The target is a bacterial BON domain-containing protein.

Target sequence, possibly a single domain of the protein: MNSEIRMIAPFENESEVVKVDGLTVENRTDRVSIYGSVDLTLDRAGLLAARALKANVDAIVDSMEQRKDLPERIQLAPGKTVDNPFGSESN

Starting binder, a nanobody numbered sequentially along its chain: EVQLVESGGGVVQPGGSLRLSCVASRIDFEFNNMAWYRQTPGNQRDWLATIAVDGSAVYADSVKGRFTVSRDNAKNTVYLQMNSLRPEDTALYYCRDLTHKYWGQGTLVTVSS

Folding the sequences together gives this model.
Amino acid sequence: MNSEIRMIAPFENESEVVKVDGLTVENRTDRVSIYGSVDLTLDRAGLLAARALKANVDAIVDSMEQRKDLPERIQLAPGKTVDNPFGSESN
Amino acid sequence: EVQLVESGGGVVQPGGSLRLSCVASRIDFEFNNMAWYRQTPGNQRDWLATIAVDGSAVYADSVKGRFTVSRDNAKNTVYLQMNSLRPEDTALYYCRDLTHKYWGQGTLVTVSS
Repeated sequence: MNSEIRMIAPFENESEVVKVDGLTVENRTDRVSIYGSVDLTLDRAGLLAARALKANVDAIVDSMEQRKDLPERIQLAPGKTVDNPFGSESN
Repeated sequence: EVQLVESGGGVVQPGGSLRLSCVASRIDFEFNNMAWYRQTPGNQRDWLATIAVDGSAVYADSVKGRFTVSRDNAKNTVYLQMNSLRPEDTALYYCRDLTHKYWGQGTLVTVSS
């Protein structure tokens, strides 16, 4: 099993998608979308998933906090129509 | 509380290499995700790379393929191996603890002929 933590480079591109178990983390330059579900079970597998999630959230928060010009609000770029049937997985 | 000390900076020719170190003075280092940044005068700090607790890393496009981040948790140290250096890599290089939000003082890298 490849136990490597997969991360996005937050807000650096429009194309990166990583999965953390049942969660999908989708990168864009004006936002990161996180959707789906995950059980963080109290075992090694749950810990690995939790560490992967933490790594991505740490990177996201750090990127946002380092922006000197972070606005209170943005208008989201018009774009990708939501096609969520693919992001909705069995619970 | 947490002190982060970068070292290994210096003057190098274009095409050269340097290895930077960042030593943390906390015993819980193995649980902390870490990052490298750099800054030129008058500009914001630029993110370069993030390294997770297991050594997995992600890189900014501007350095991907030339820089490699690694960590040695037993030594509370994160490294930045910089290869194929260019004059535009001249900057003050900082490490950052993403859990506790600390910065180091930085180490200066100058790439010039």

All structures and changes in binding described here are computed, and none has been checked by measurement.

## Variant 1: L98Y

Q: The binder's Leu98, in CDR3, packs against the target's helical residues Asp58 and Asp62. Does L98Y make the binder bind better?

A: No, it is predicted to bind far worse. The variant has no reliable docking position, so its contacts cannot be described. A long aromatic side chain may not fit where leucine lies against the helix. The starting design remains the baseline.

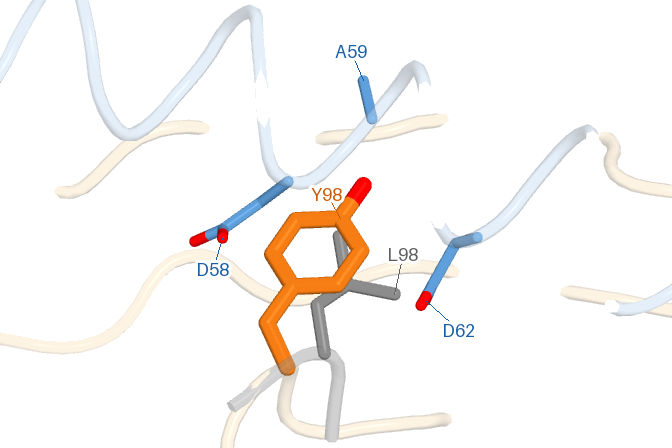
L98Y beside target Asp58, Ala59 and Asp62, with the old side chain in gray, the new one in orange and target residues in blue. Each close-up shows one of several predicted models, with close polar atoms joined by dashes; only those that persist from model to model count as bonds in the text.

## Variant 2: A52Y and V58L

Q: In the binder's CDR2, Ala52 rests on target loop residues Ile5 and Met7, and Val58 on target Met7, Ile8 and Ala9. Do A52Y and V58L together improve binding, or are they a liability?

A: They are predicted to be a serious liability and are dropped. No convincing complex emerges. Both substitutions add bulk where packing already exists, so crowding is plausible, but neither can be blamed individually.

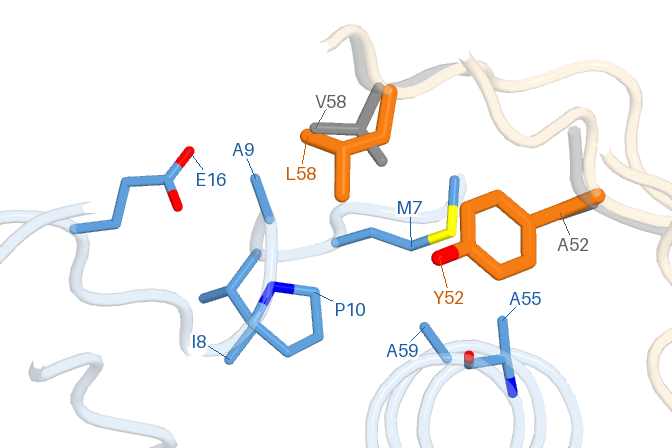
A52Y and V58L overlaid on the baseline pose, near target Met7, Ile8, Ala9 and Ala55.

## Variant 3: F31Y

Q: The binder's Phe31, in CDR1, only grazes target Arg51 and Lys54. What outcome would you predict for F31Y on complex formation?

A: Complex formation is predicted to be essentially unaffected, and Phe31 stays. Tyrosine brushes the same two residues. The ring seems to sit at the edge of the interface, where an added hydroxyl makes little difference.

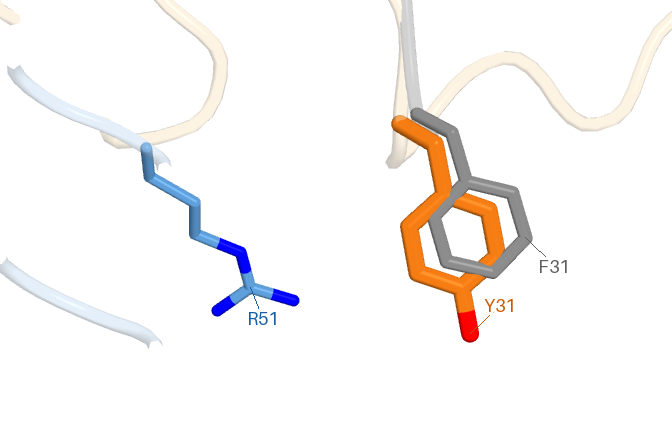
F31Y shown with target Arg51.

## Variant 4: T50S

Q: The binder's Thr50, in CDR2, makes only faint contact with target Met7. What is T50S likely to do to binding?

A: It is likely to diminish it greatly, so threonine is retained. The variant cannot be placed on the target with confidence. Such a faint contact does not explain so large a loss, although threonine's extra methyl group might help support the binder's surface.

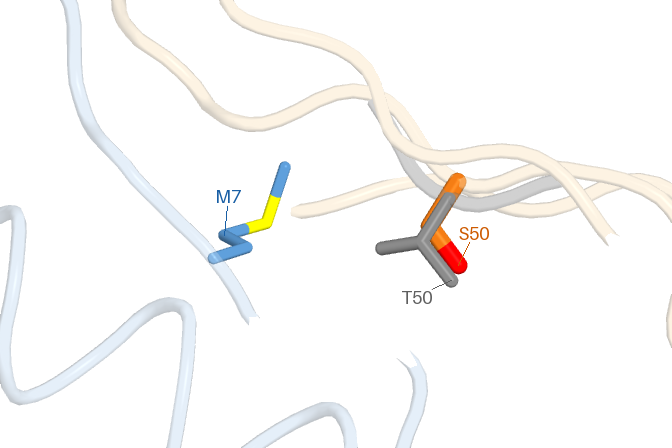
T50S overlaid on the baseline pose, next to target Met7.

## Variant 5: A52K and Y59G

Q: The binder's Ala52 packs against target Ile5 and Met7, while its Tyr59, also in CDR2, just reaches target Ala9. How would you summarise the binding consequence of A52K with Y59G?

A: Greatly reduced predicted binding, with no dependable model of the complex. Lysine brings length and charge to a hydrophobic contact, and glycine may loosen the binder's own structure. Either could be responsible, and neither is kept.

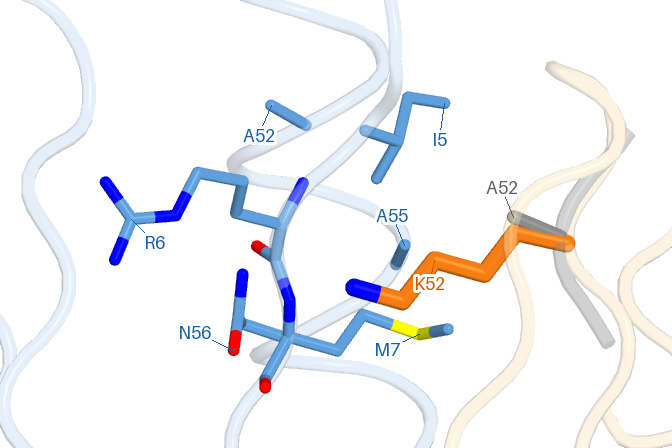
The A52K substitution overlaid on the baseline pose, among target Ile5, Arg6, Met7 and Ala55.

## Variant 6: S56G

Q: The binder's Ser56, in CDR2, packs against target Ile5 and hydrogen-bonds to its backbone. Does S56G make the binder bind better?

A: Yes, predicted binding goes up, and this variant becomes the baseline. Gly56 uses its backbone to hydrogen-bond to target Ser3. The binder's Asp54 also gains a hydrogen bond and packing with that serine, and its Thr50 now packs against target Met7. The binder's Tyr37 gives up its packing on target Asp62. Glycine's small size and backbone freedom probably let CDR2 settle more closely along the target's N-terminal segment.

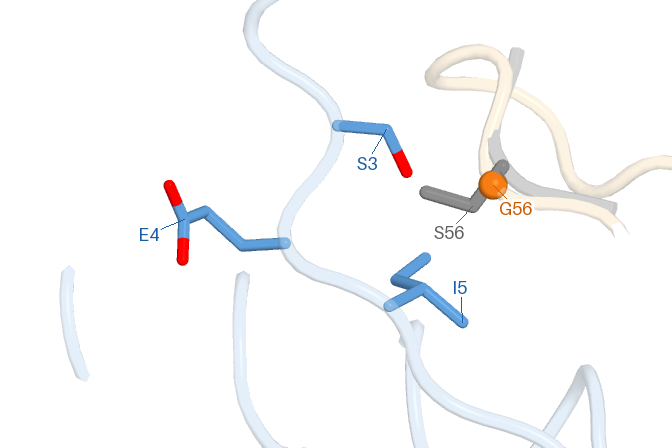
S56G beside target Ser3, Glu4 and Ile5.

## Variant 7: N33Y

Q: The binder's Asn33, in CDR1, packs against target Ala55 and hydrogen-bonds to target Asp58. Does N33Y improve binding, or is it a liability?

A: It is a major predicted liability and is discarded. The modelled binder finds no clear position on the target. Asparagine's short amide suits a close approach to the helix, whereas tyrosine probably takes too much room and holds its hydroxyl too far out to replace the hydrogen bond.

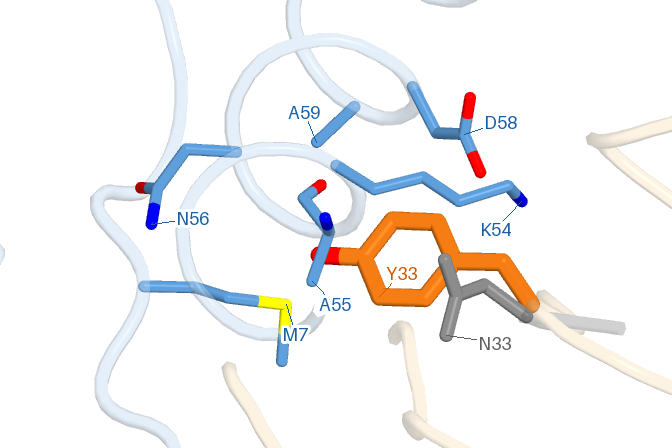
N33Y overlaid on the baseline pose, near target Lys54, Ala55, Asp58 and Ala59.

## Variant 8: G55Y

Q: The binder's Gly55, in CDR2, lightly brushes target Ser3. How do you expect G55Y to affect complex formation?

A: Complex formation is predicted to be disfavoured, so Gly55 stays. Tyrosine makes no consistent contact with the target, and the binder's neighbouring Asp54 loses its packing on target Ser3. The turn may depend on a backbone shape that glycine adopts more easily.

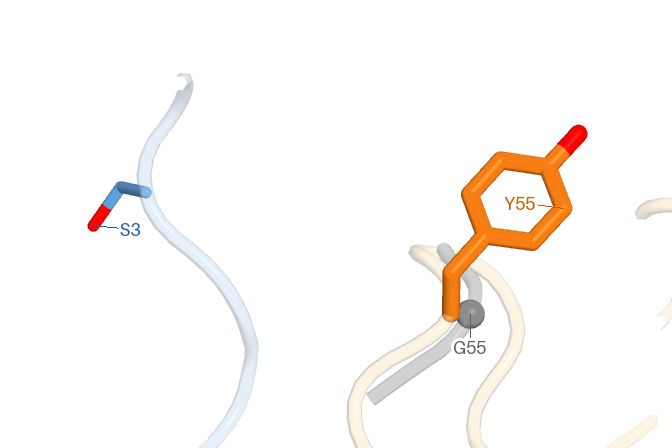
G55Y shown with target Ser3.

## Variant 9: G56F

Q: The backbone of the binder's Gly56 hydrogen-bonds to target Ser3. What is G56F likely to do to binding?

A: It is likely to weaken it severely, and the baseline is unchanged. No trustworthy binding arrangement is found. With glycine ahead of serine and phenylalanine far behind, this position appears to have little room for a side chain.

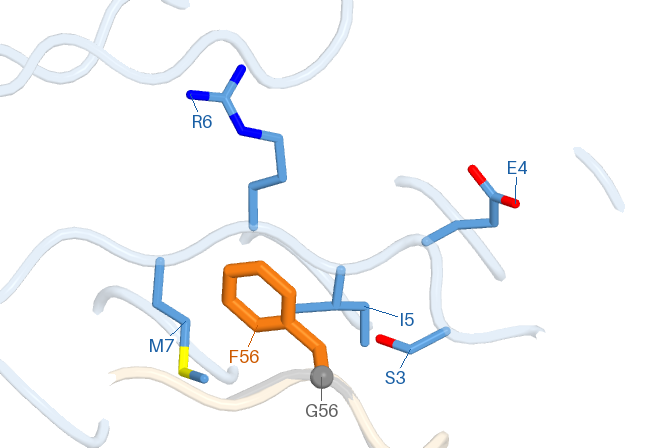
G56F overlaid on the baseline pose, along target residues Ser3 to Met7.

## Variant 10: R96K and L98I

Q: In the binder's CDR3, Arg96 forms a salt bridge with target Asp62, and Leu98 packs against target Asp58 and Asp62. What is the binding consequence of R96K with L98I?

A: Enhanced predicted binding, and both substitutions join the baseline. Lys96 keeps the salt bridge and Ile98 keeps the packing, while the binder's Thr99 gains a hydrogen bond to target Asp58. Preserving charge and hydrophobicity while adjusting shape may seat CDR3 better on the helix. The gain belongs to the pair, since neither substitution is tested alone.

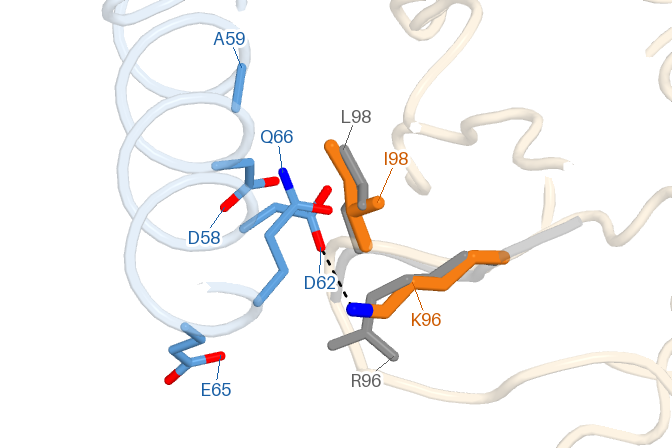
R96K and L98I facing target Asp58, Ala59, Asp62, Glu65 and Gln66.

## Variant 11: Y59R

Q: The binder's Tyr59 has only a glancing contact with target Ala9. Does Y59R make the binder bind better?

A: No, predicted binding stays about the same, and tyrosine is retained. Arginine makes no lasting contact with the target. This side chain seems to contribute little directly, so exchanging a ring for a positive charge matters little.

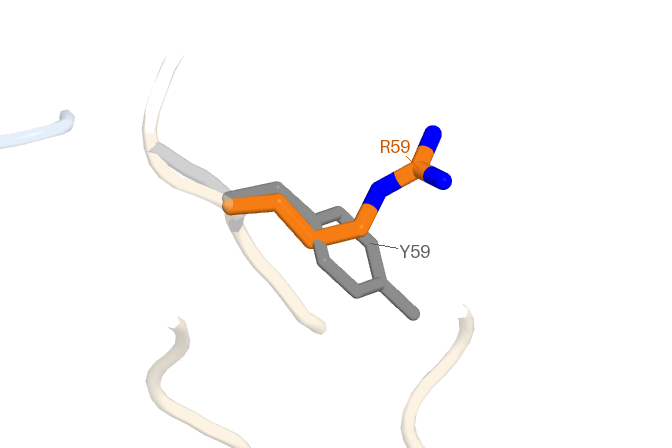
Y59R, with no target residue near enough to be drawn.

## Variant 12: D54L

Q: The binder's Asp54, in CDR2, hydrogen-bonds to target Ser3 and to the backbone of target Glu4 and Ile5, and packs against Ser3 and Ile5. Is D54L an improvement or a liability?

A: It is a severe predicted liability and is not kept. Leucine packs against target Ile5 and Arg51, and the binder's Lys96 adds packing on target Asp62, but the hydrogen bonds from position 54 are gone. Hydrophobic contact apparently cannot replace a carboxylate that holds the target's backbone.

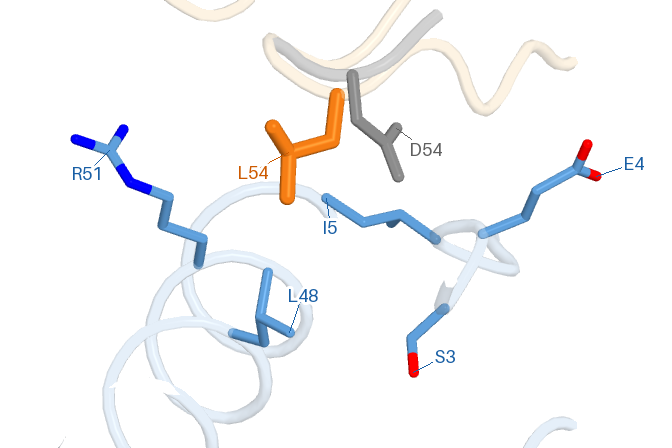
D54L among target Ser3, Glu4, Ile5, Leu48 and Arg51.

## Variant 13: N32S

Q: The binder's Asn32, in CDR1, has no regular contact with the target. What would you predict for N32S on complex formation?

A: Complex formation is predicted to be favoured, and N32S is carried into the baseline. Serine makes no regular contact either, so the contacts do not explain the gain. An indirect effect on the shape of CDR1, next to the binder's Asn33, is possible.

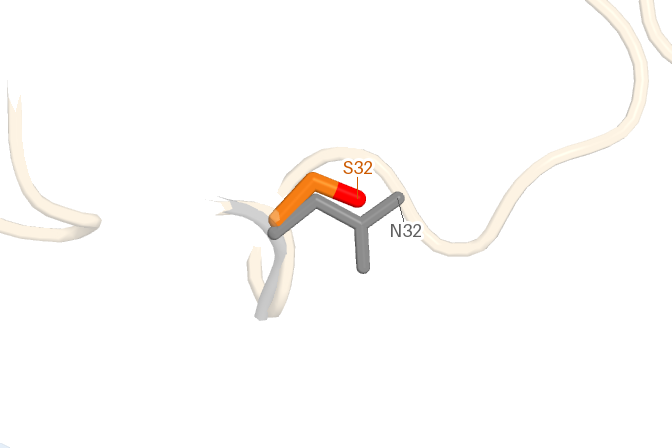
N32S, with no target residue within drawing distance.

## Variant 14: D54E

Q: In the current baseline, the binder's Asp54 packs against target Glu4 and Ile5 and hydrogen-bonds to the backbone of both. What is D54E likely to do to binding?

A: It is likely to diminish it, so Asp54 stays. Glutamate forms a salt bridge with target Arg51 and packs against target Ile5, Leu48 and Arg51, but loses the backbone hydrogen bonds. Its extra methylene probably carries the carboxylate past them. Glutamate costs less than leucine did, yet both results suggest that aspartate's reach and polarity are needed together.

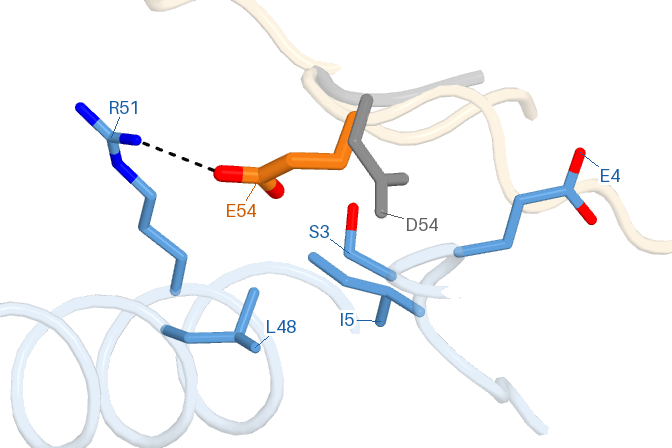
D54E among target Ser3, Glu4, Ile5, Leu48 and Arg51.

## Variant 15: T99Y

Q: The binder's Thr99, in CDR3, hydrogen-bonds to target Lys54 and Asp58. How would you sum up the effect of T99Y on binding?

A: Sharply reduced predicted binding, and the substitution is dropped. The complex cannot be modelled with confidence. Both residues carry a hydroxyl, but tyrosine's sits at the far end of a ring, probably too distant to serve the same partners.

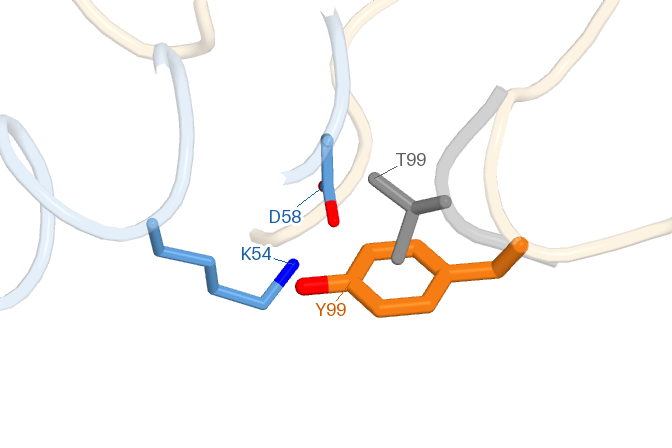
T99Y overlaid on the baseline pose, beside target Lys54 and Asp58.

## Variant 16: I51P and G56S

Q: In the binder's CDR2, Ile51 grazes target Met7, and Gly56 now only skims target Glu4, Ile5 and Met7. Do I51P and G56S together make the binder bind better?

A: No, predicted binding is far worse, with no credible docked position, and both are discarded. G56S reverses an earlier gain, but the starting design docked with serine there. That casts suspicion on proline, which could distort the strand leading into the loop, although this variant does not separate the two effects.

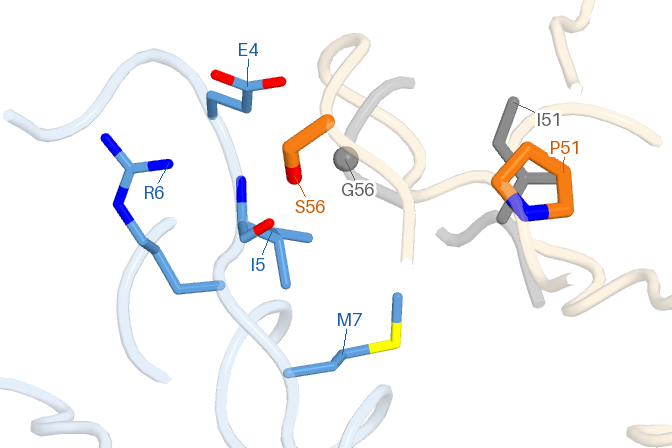
I51P and G56S overlaid on the baseline pose, near target Glu4, Ile5, Arg6 and Met7.

## Variant 17: N33Y with Ser32

Q: The binder's Asn33, now next to Ser32, still packs against target Ala55 and hydrogen-bonds to target Asp58. Does N33Y help on this baseline, or is it a liability?

A: It is again predicted to be a major liability, so Asn33 remains. Once more there is no reliable bound arrangement. The intervening changes in CDR1 and CDR3 apparently make no room for a ring against the helix.

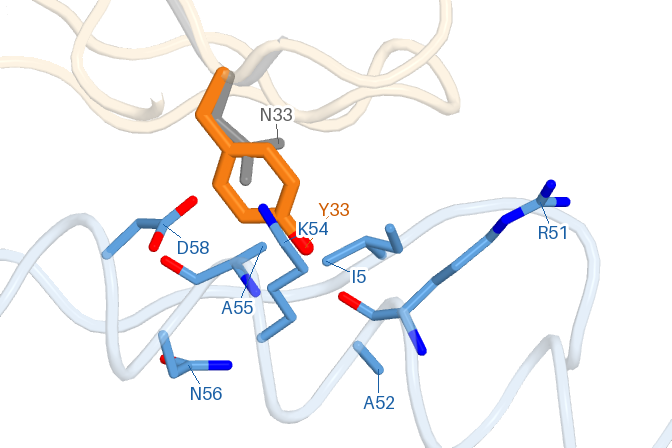
N33Y overlaid on the baseline pose, near target Arg51, Lys54, Ala55 and Asp58.

## Variant 18: T99A

Q: The binder's Thr99 makes hydrogen bonds with target Lys54 and Asp58. How would you expect T99A to affect complex formation?

A: Complex formation is predicted to be disfavoured, though less than with tyrosine, and Thr99 is kept. Alanine loses both hydrogen bonds and only brushes the two target residues. Taken together, the two substitutions suggest that this position needs a side chain that is both small and polar.

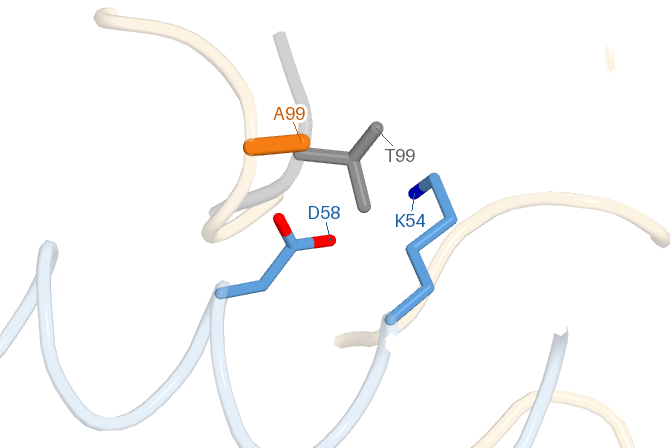
T99A beside target Lys54 and Asp58.

## Variant 19: F31Y with Ser32

Q: The binder's Phe31, now followed by Ser32, still makes only light contact with target Arg51 and Lys54. What is F31Y likely to do to binding here?

A: Likely next to nothing, and the baseline stands. Tyrosine keeps the same marginal contacts, so its hydroxyl again seems to find no useful partner.

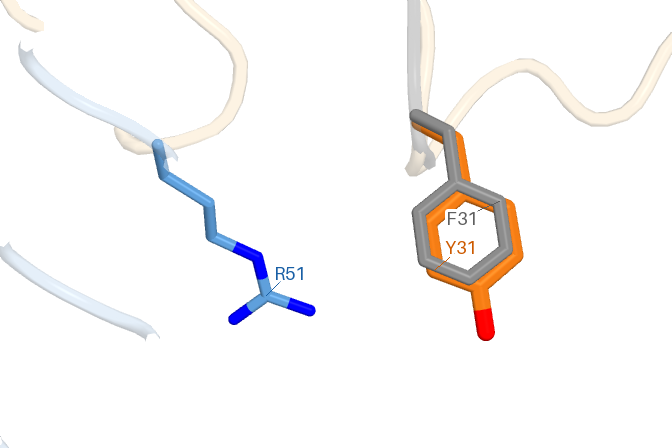
F31Y shown with target Arg51.

## What the target wants

The best design is the baseline reached at variant 13, carrying N32S, S56G, R96K and L98I. It is predicted to bind far better than the starting design, and its interface is modelled with confidence.

Final binder sequence: EVQLVESGGGVVQPGGSLRLSCVASRIDFEFSNMAWYRQTPGNQRDWLATIAVDGGAVYADSVKGRFTVSRDNAKNTVYLQMNSLRPEDTALYYCKDITHKYWGQGTLVTVSS

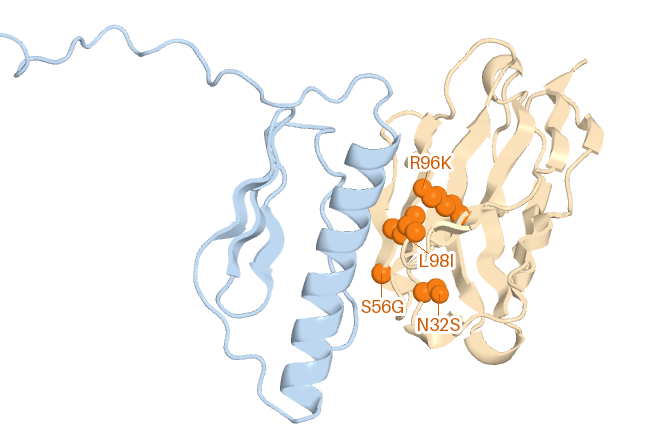
The whole final complex, with the target in pale blue, the binder in pale orange and the side chains that differ from the start as orange spheres.

Along the target's N-terminal loop, the predictions favour a compact CDR2. The binder's Asp54 supplies a short carboxylate for the backbone of target Glu4 and Ile5, and glycine is preferred at binder positions 55 and 56. The binder's Thr50, Ala52 and Val58 pack around target Met7, with Ala52 also reaching target Ile5 and Val58 reaching target Ile8 and Ala9.

On the target's helix, the predictions favour short polar side chains and complementary charge. The binder's Asn33 and Thr99 hydrogen-bond to target Asp58, and Thr99 also to target Lys54. The binder's Lys96 forms a salt bridge with target Asp62, while its Ile98 provides aliphatic packing on target Asp58 and Asp62.

Other binder contacts persist but were never varied: Lys101 pairs with target Glu65, Tyr37 hydrogen-bonds to target Asp62, Tyr37 and Trp103 pack on target Gln66, Gln44 meets target Lys68, and Trp47 covers target Ala9 and Glu12. Away from the main contacts, serine is favoured over asparagine at binder position 32, while F31Y and Y59R are neutral.

The predictions argue against aromatic rings at binder positions 33, 55, 56, 98 and 99, against trimming Thr50 or Thr99, and against trading Asp54's backbone hydrogen bonds for packing or a salt bridge. Large residues at position 52 and proline at 51 are also suspect, although they were tested only alongside other substitutions.